# Nanobody variants against a DUF2508 domain-containing protein

Target, a DUF2508 domain-containing protein from Bacilli (possibly a single domain of it): MGKKIKKKDVDMELLNSIYQLELEWKQIHSIMEHSVEASYVGRLQESLAQAKYIFLLKEARHRNLHAFKIE

Starting nanobody, numbered sequentially along the chain: EVQLVESGGGLVQPGGSLRLSCAASGFTFDYDYEIGWVRRAPGKGEELVARVNPYSGSTSYADSVKGRFTISADISKNTAYLQMNSLRVEDTAVYYCARLNVNEKIGYALVDYWGQGTLVTVSS

In silico complex, binder last:
Amino acid sequence: MGKKIKKKDVDMELLNSIYQLELEWKQIHSIMEHSVEASYVGRLQESLAQAKYIFLLKEARHRNLHAFKIE
Amino acid sequence: EVQLVESGGGLVQPGGSLRLSCAASGFTFDYDYEIGWVRRAPGKGEELVARVNPYSGSTSYADSVKGRFTISADISKNTAYLQMNSLRVEDTAVYYCARLNVNEKIGYALVDYWGQGTLVTVSS
């Protein structure tokens, strides 16, 4: 008996996670760009969102999975 | 075992043409995967230059190669092709065939298997 999680399903979950982290980062970046006075907390939140996105991209590449934006 | 084997690379003069082939084994072309070409030039990152859906025939290209490169797939031969015309020195790179998981809704493609690459050198 064994459970088999399909590689395609795992890969698609990873791709969705990468997209969601980029979206979060872009949203925070947009808020910071339109702010007359950017707060320390806001800049920290932007940096953390960027770091999570970069970490996931690096983790994927470590597994030989490379993500590319299309369109 | 999934394998992608590239062929057709070589030395060509600027303005010349070259045709790359990518023979797939260990899977058959199906509607779930696209096939693409990624290139890596010295001192540059990776660029997805072309992709094709073998069943729909839908294609897309990077702006850097649009109008010069044409990607195609032959399901019966389990093989994809990249026709490169009007080659420039900046097209010099190692070209990798890639199997792609594409999500058009979110605008991302994920390479899950790579070939070993074929070198294209464009030089006078």

All structures and outcomes described here are computed predictions, and none has been checked by experiment.

## CDR2 and CDR3 along the target's helix and strand

The first mutant carries N103->Q in the binder's CDR3 and is expected to hurt relative to the starting design, which serves as the template. N103 rests against M12 on a target helix. Glutamine keeps the amide but adds a methylene; the mutant cannot be placed reliably on the target, so the contacts do not show why it fares worse.

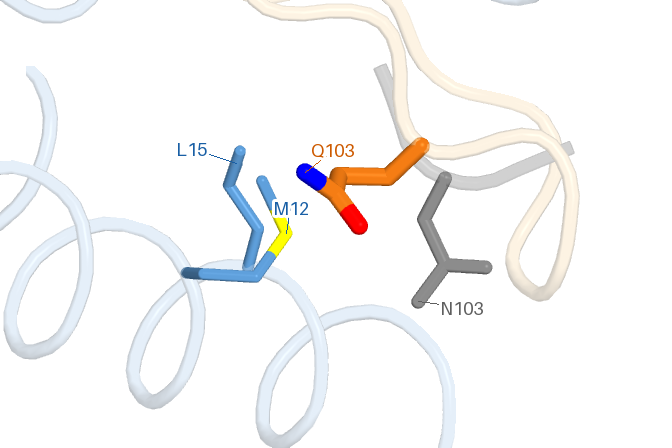
Binder change N103->Q beside target M12 and L15, with the old side chain in gray, the new one in orange and target residues in blue. Only one of the repeated predictions is pictured each time, with dashes for its possible hydrogen bonds; a bond that most other predictions lack is treated as absent in the text.

In CDR2, R51->K is also expected to hurt. The template's arginine lies against target I70, whereas the lysine mutant has no dependable modelled position. Both residues are positive, which suggests that the reach or flat guanidinium group of arginine matters beyond its charge.

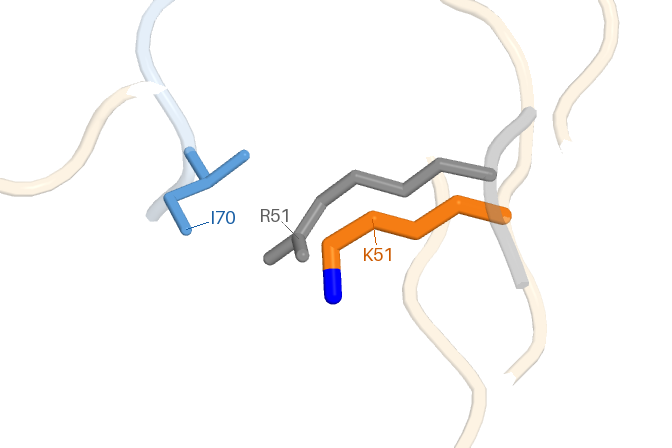
Binder change R51->K, shown with target I70.

The CDR3 change A109->V is predicted to hurt. A109 forms a backbone-to-backbone hydrogen bond with F68 in the target's strand, and the mutant's contacts are uncertain. Valine usually suits strand pairing, so its added bulk is a likelier problem than its backbone preference.

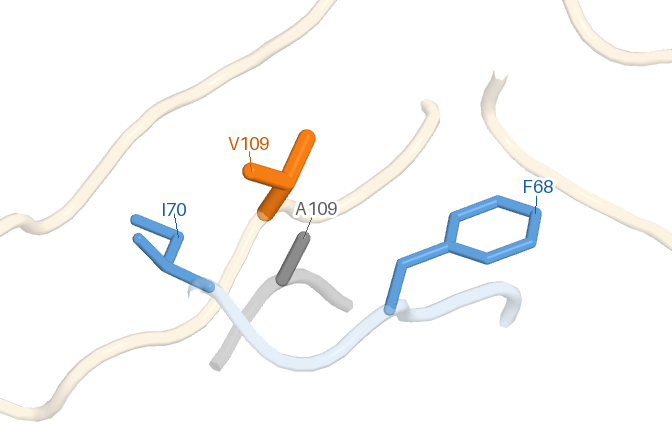
Binder position 109 as alanine and valine, near target F68 and I70.

With I106->P, the expected effect is harmful. Binder I106 covers target L15 and Y19, a hydrophobic patch on the helix. No convincing complex emerges with proline, which has less reach and restricts the backbone, and so may both uncover the patch and reshape CDR3.

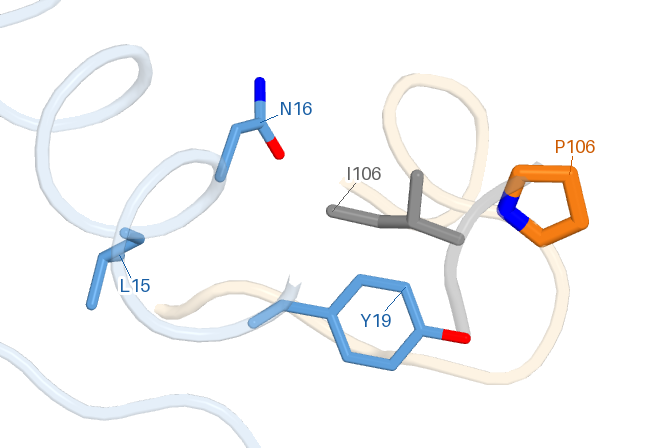
Binder change I106->P alongside target L15, N16 and Y19.

Further along CDR3, L110->I is expected to hurt. The leucine sits between target D11 and L15 on the helix and target L65, H66 and A67 around the start of the strand. The mutant's placement is unresolved, but because the residues are isomers, the result suggests a site sensitive to where the side chain branches.

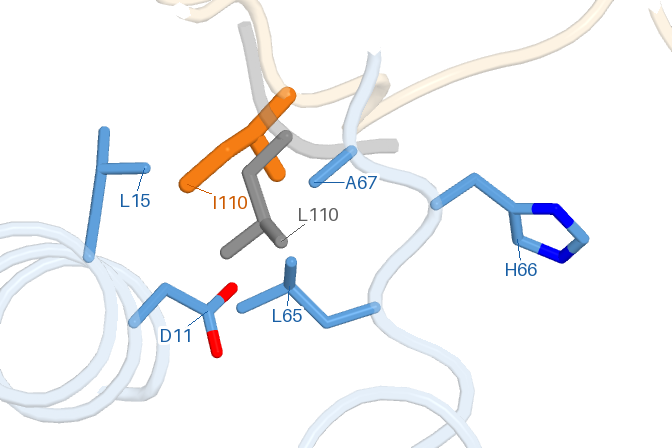
Binder change L110->I among target D11, L15, L65, H66 and A67.

Returning to position 103, N103->D is predicted to hurt. Aspartate puts a charge of nearly the same shape where asparagine meets target M12, and the model gives no trustworthy arrangement for it. Together with the glutamine mutant, this suggests a preference for a side chain that is both short and neutral.

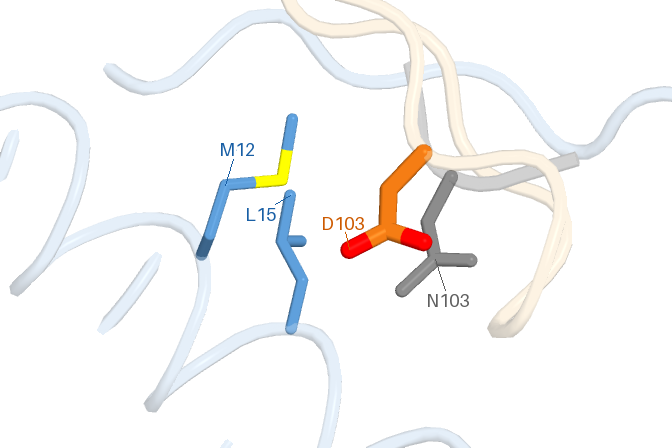
Binder change N103->D next to target M12 and L15.

The mutant A109->L is expected to do harm. Leucine could in principle keep alanine's backbone hydrogen bond to target F68, but the complex is too uncertain to tell. As with valine, a larger side chain may crowd the paired strands or the binder's own loop.

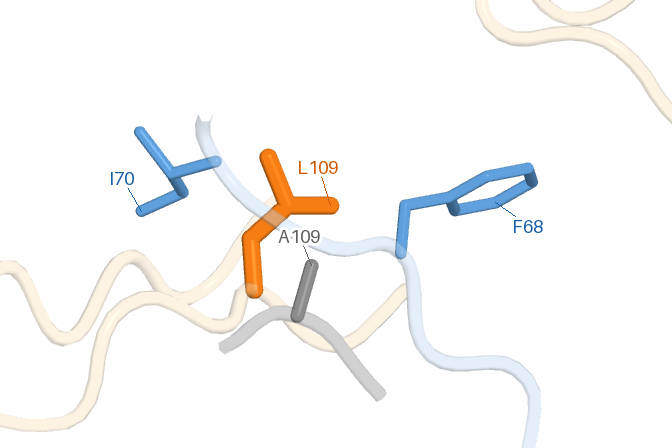
Binder change A109->L, with target F68 and I70.

An aromatic ring at the same site, A109->Y, is likewise expected to hurt. The template's pairing with target F68 gives way to an ill-defined complex. Valine, leucine and tyrosine differ in shape but all exceed alanine in size, so limited room is the simplest inference.

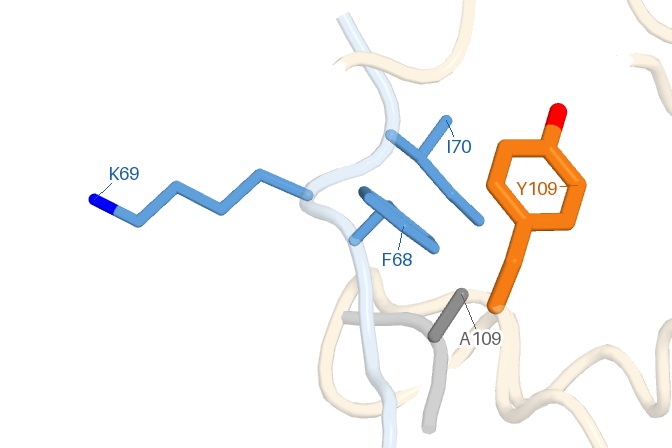
Binder change A109->Y beside target F68, K69 and I70.

## The base of CDR3 near target K7, K8 and D11

Lengthening an acidic side chain with D112->E is predicted to hurt, and the starting design remains the template. Binder D112 lies close to target D11, which is also negative. Glutamate retains that mismatch and might bring the charges closer, although no reliable structure is available to confirm this.

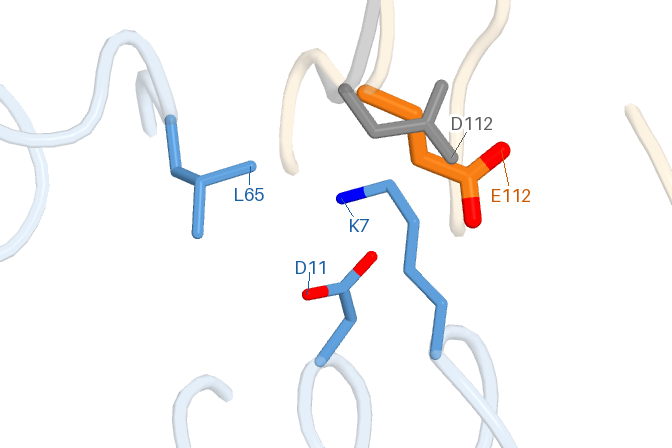
The binder's D112->E mutant laid onto the template's pose, with target K7, D11 and L65.

The change N101->V is expected to help, and this mutant becomes the template. Binder N101 hydrogen-bonds to target K8 and touches target M12, whereas valine simply rests against K8. Meanwhile, D32 in the binder's CDR1 exchanges a backbone hydrogen bond to K8 for a salt bridge. The gain may come from giving the lysine a nonpolar neighbour for its hydrocarbon stem and an acidic partner for its charged tip.

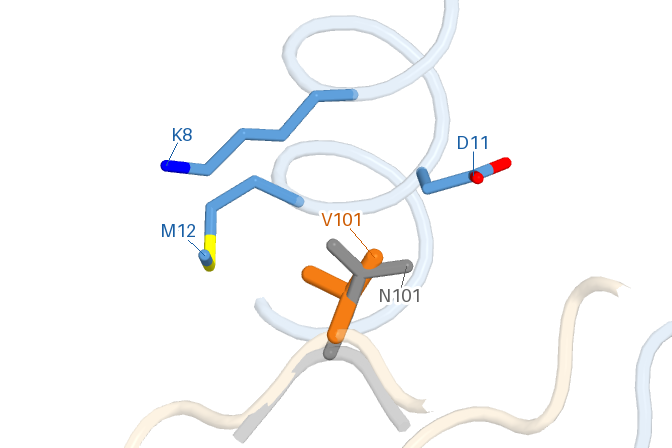
Binder change N101->V near target K8, D11 and M12.

Added to this template, Y113->W is expected to help and is carried forward with V101. Binder Y113 only grazes target K7, and tryptophan makes no persistent contact with the target. Binder V101 also shifts its contact from target K8 to D11. Direct contacts do not explain the improvement; the larger ring may act indirectly on how CDR3 sits.

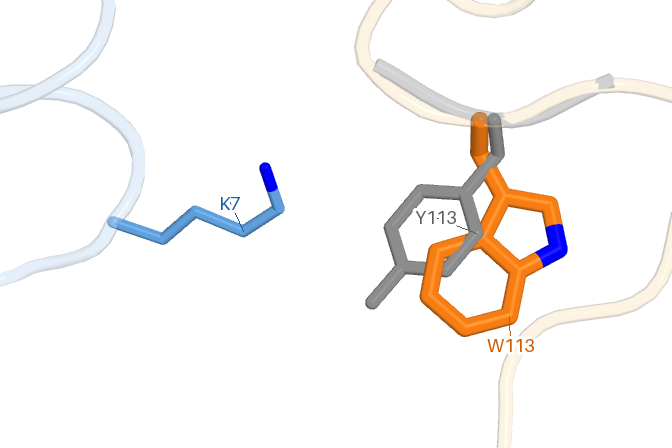
Binder change Y113->W, shown with target K7.

On the N101->V/Y113->W template, D112->Q is predicted to hurt. In this background, binder D112 lies against target K7 and forms a salt bridge with it, while still sitting near target D11. Glutamine replaces the repulsion with a hydrogen bond to D11 but gives up K7. Contacts also disappear between binder R51 and target I70 and between binder V101 and target D11, as does the hydrogen bond from binder W114 to the backbone of target N64. Relieving the charge mismatch apparently costs more than it returns.

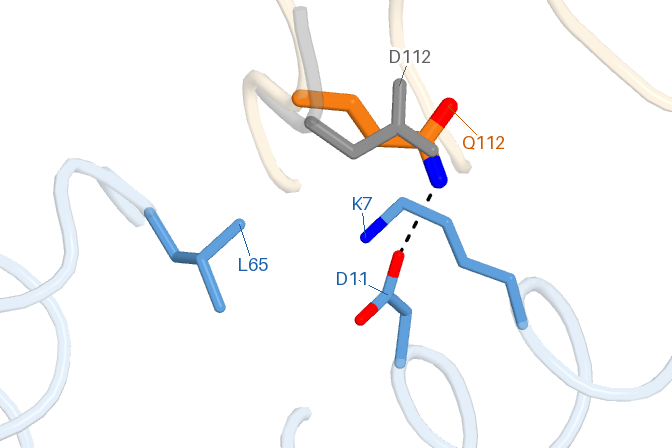
Binder change D112->Q among target K7, D11 and L65.

## CDR3 side chains facing the helix and strand

Introducing a charge with L110->K is expected to hurt badly. The template's leucine nestles among target D11, L14, L15, L65, H66 and A67, and the lysine mutant finds no well-defined position. Although D11 offers an opposite charge, the site is largely nonpolar, and burying lysine there is probably costly. With the isoleucine result, this suggests that both the shape and the hydrophobicity of leucine matter.

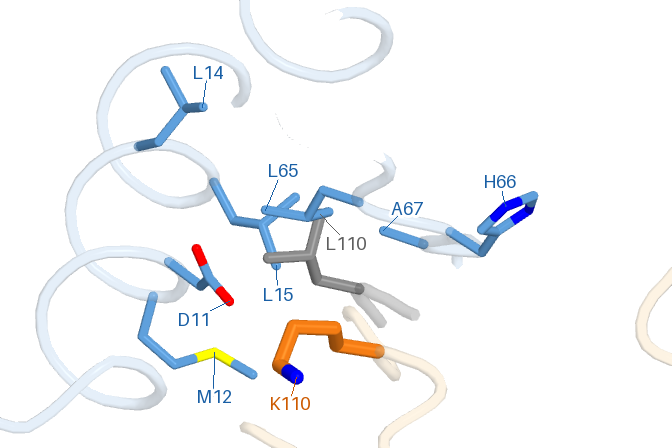
Binder change L110->K with target D11, M12, L14, L15, L65, H66 and A67.

For Y108->F, the predicted harm is large. Binder Y108 contacts target L15, I18, Y19 and E22 on the helix and target A67, F68 and K69 on the strand, and it hydrogen-bonds to target E22 and Y53. Phenylalanine lacks the hydroxyl, loses those bonds and keeps only L15, F68 and K69 as partners. The hydroxyl therefore seems to seat the whole ring in its site.

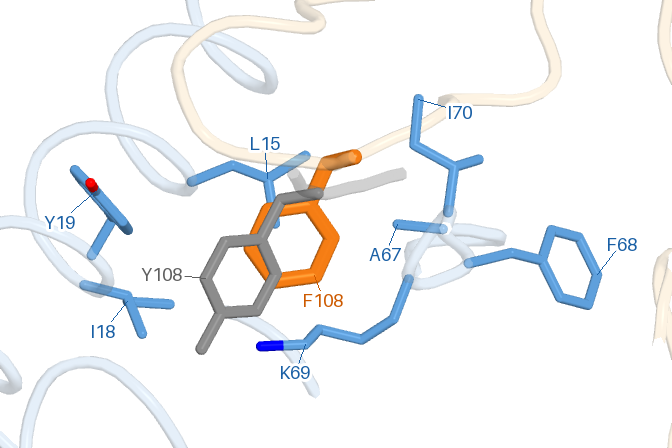
Binder change Y108->F amid target L15, I18, Y19 and A67 through I70.

The change G107->W is expected to hurt considerably. Tryptophan preserves glycine's backbone hydrogen bond with target I70 and adds contact with target I70 and E71, while binder I106 and V111 gain contacts with target N16 and H66, respectively. However, binder D32 no longer rests against target K8, binder V101 leaves target D11, and the salt bridge from binder E46 to target R61 breaks. Accommodating the ring may shift the nanobody, so that local gains come at the expense of distant contacts.

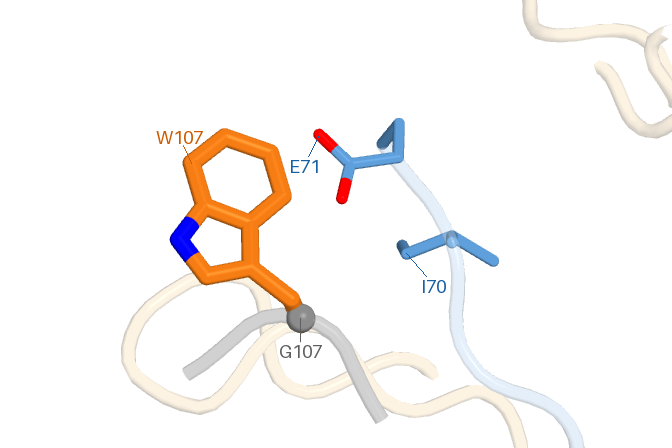
Binder change G107->W next to target I70 and E71.

Adding a methylene with V102->I is predicted to hurt markedly. Binder V102 only brushes target M12 and I70, and isoleucine retains just the marginal contact with I70. These local differences explain little. Binder Y108 does lose its close packing against target E22, so the larger residue may disturb the way the loop presents that tyrosine.

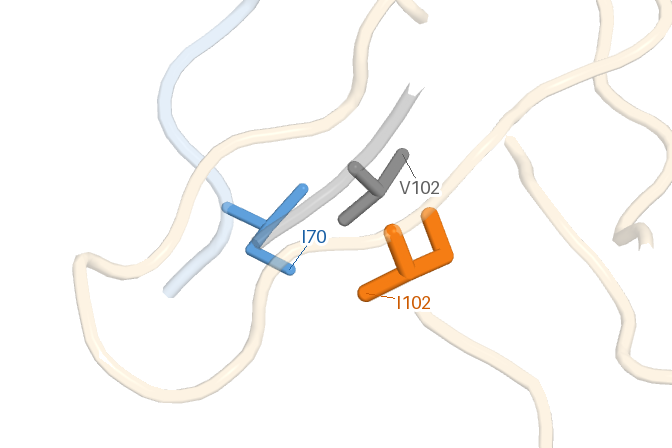
Binder change V102->I, shown with target I70.

The reversion V101->N, with W113 retained, is expected to hurt substantially. In the template, binder V101 lies against target D11 and M12, whereas asparagine only skims target K8 and M12. Binder I106 and V111 gain contacts with target N16 and H66, but the binder loses the packing of D32 against target K8, the salt bridge from E46 to target R61 and the hydrogen bond from N103 to target N16. Valine thus appears to position more than its immediate surroundings, and W113 does not substitute for it.

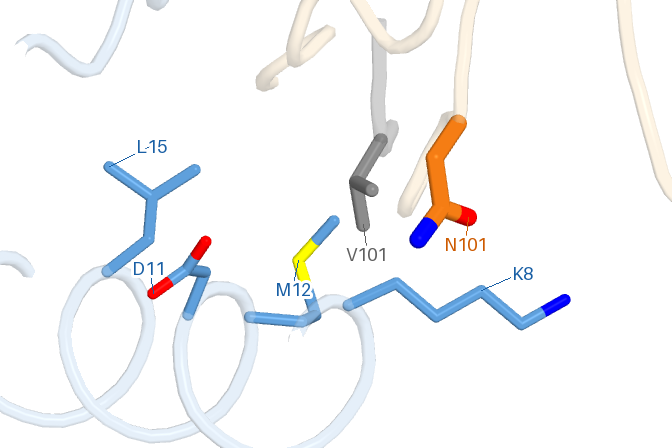
Binder change V101->N near target K8, D11, M12 and L15.

## The interface as a whole

The best design is N101->V/Y113->W. Together, these changes are expected to help greatly relative to the starting nanobody, although the interface is predicted with only moderate confidence.

Final sequence: EVQLVESGGGLVQPGGSLRLSCAASGFTFDYDYEIGWVRRAPGKGEELVARVNPYSGSTSYADSVKGRFTISADISKNTAYLQMNSLRVEDTAVYYCARLVVNEKIGYALVDWWGQGTLVTVSS

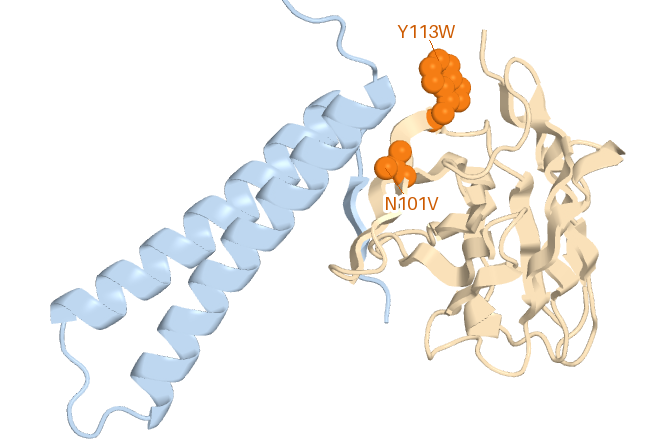
The final complex, with the target in pale blue, the binder in pale orange and the changed binder side chains V101 and W113 as orange spheres.

The predictions favor a CDR3 that pairs with the target's strand while fitting side chains against the neighbouring helix. The backbones of binder G107, A109 and V111 bond to those of target I70, F68 and H66, and positions 107 and 109 do best when kept small. Binder position 108 favors tyrosine, with its hydrogen bonds to target E22 and Y53, and position 110 favors leucine beside target L14, L15 and L65. Binder I106 supplies hydrophobic cover for target L15 and Y19.

Around this core, the favored binder has a nonpolar valine at 101, valine at 102, a short neutral amide at 103 and arginine at 51. Tryptophan is preferred to tyrosine at 113, probably for an indirect reason. The binder's acidic D32, D112 and E46 pair with target K8, K7 and R61, and its framework residues V38 and L48 cover target F68, although of these positions only 112 is varied here.

The predictions disfavor added bulk along the paired strand, proline at binder position 106, lysine or isoleucine at 110, removal of the hydroxyl at 108, and replacement of aspartate at 112 by the longer glutamate or glutamine. Even conservative changes are poorly tolerated in the closely fitted core, while the modelled gains come from the ends of CDR3.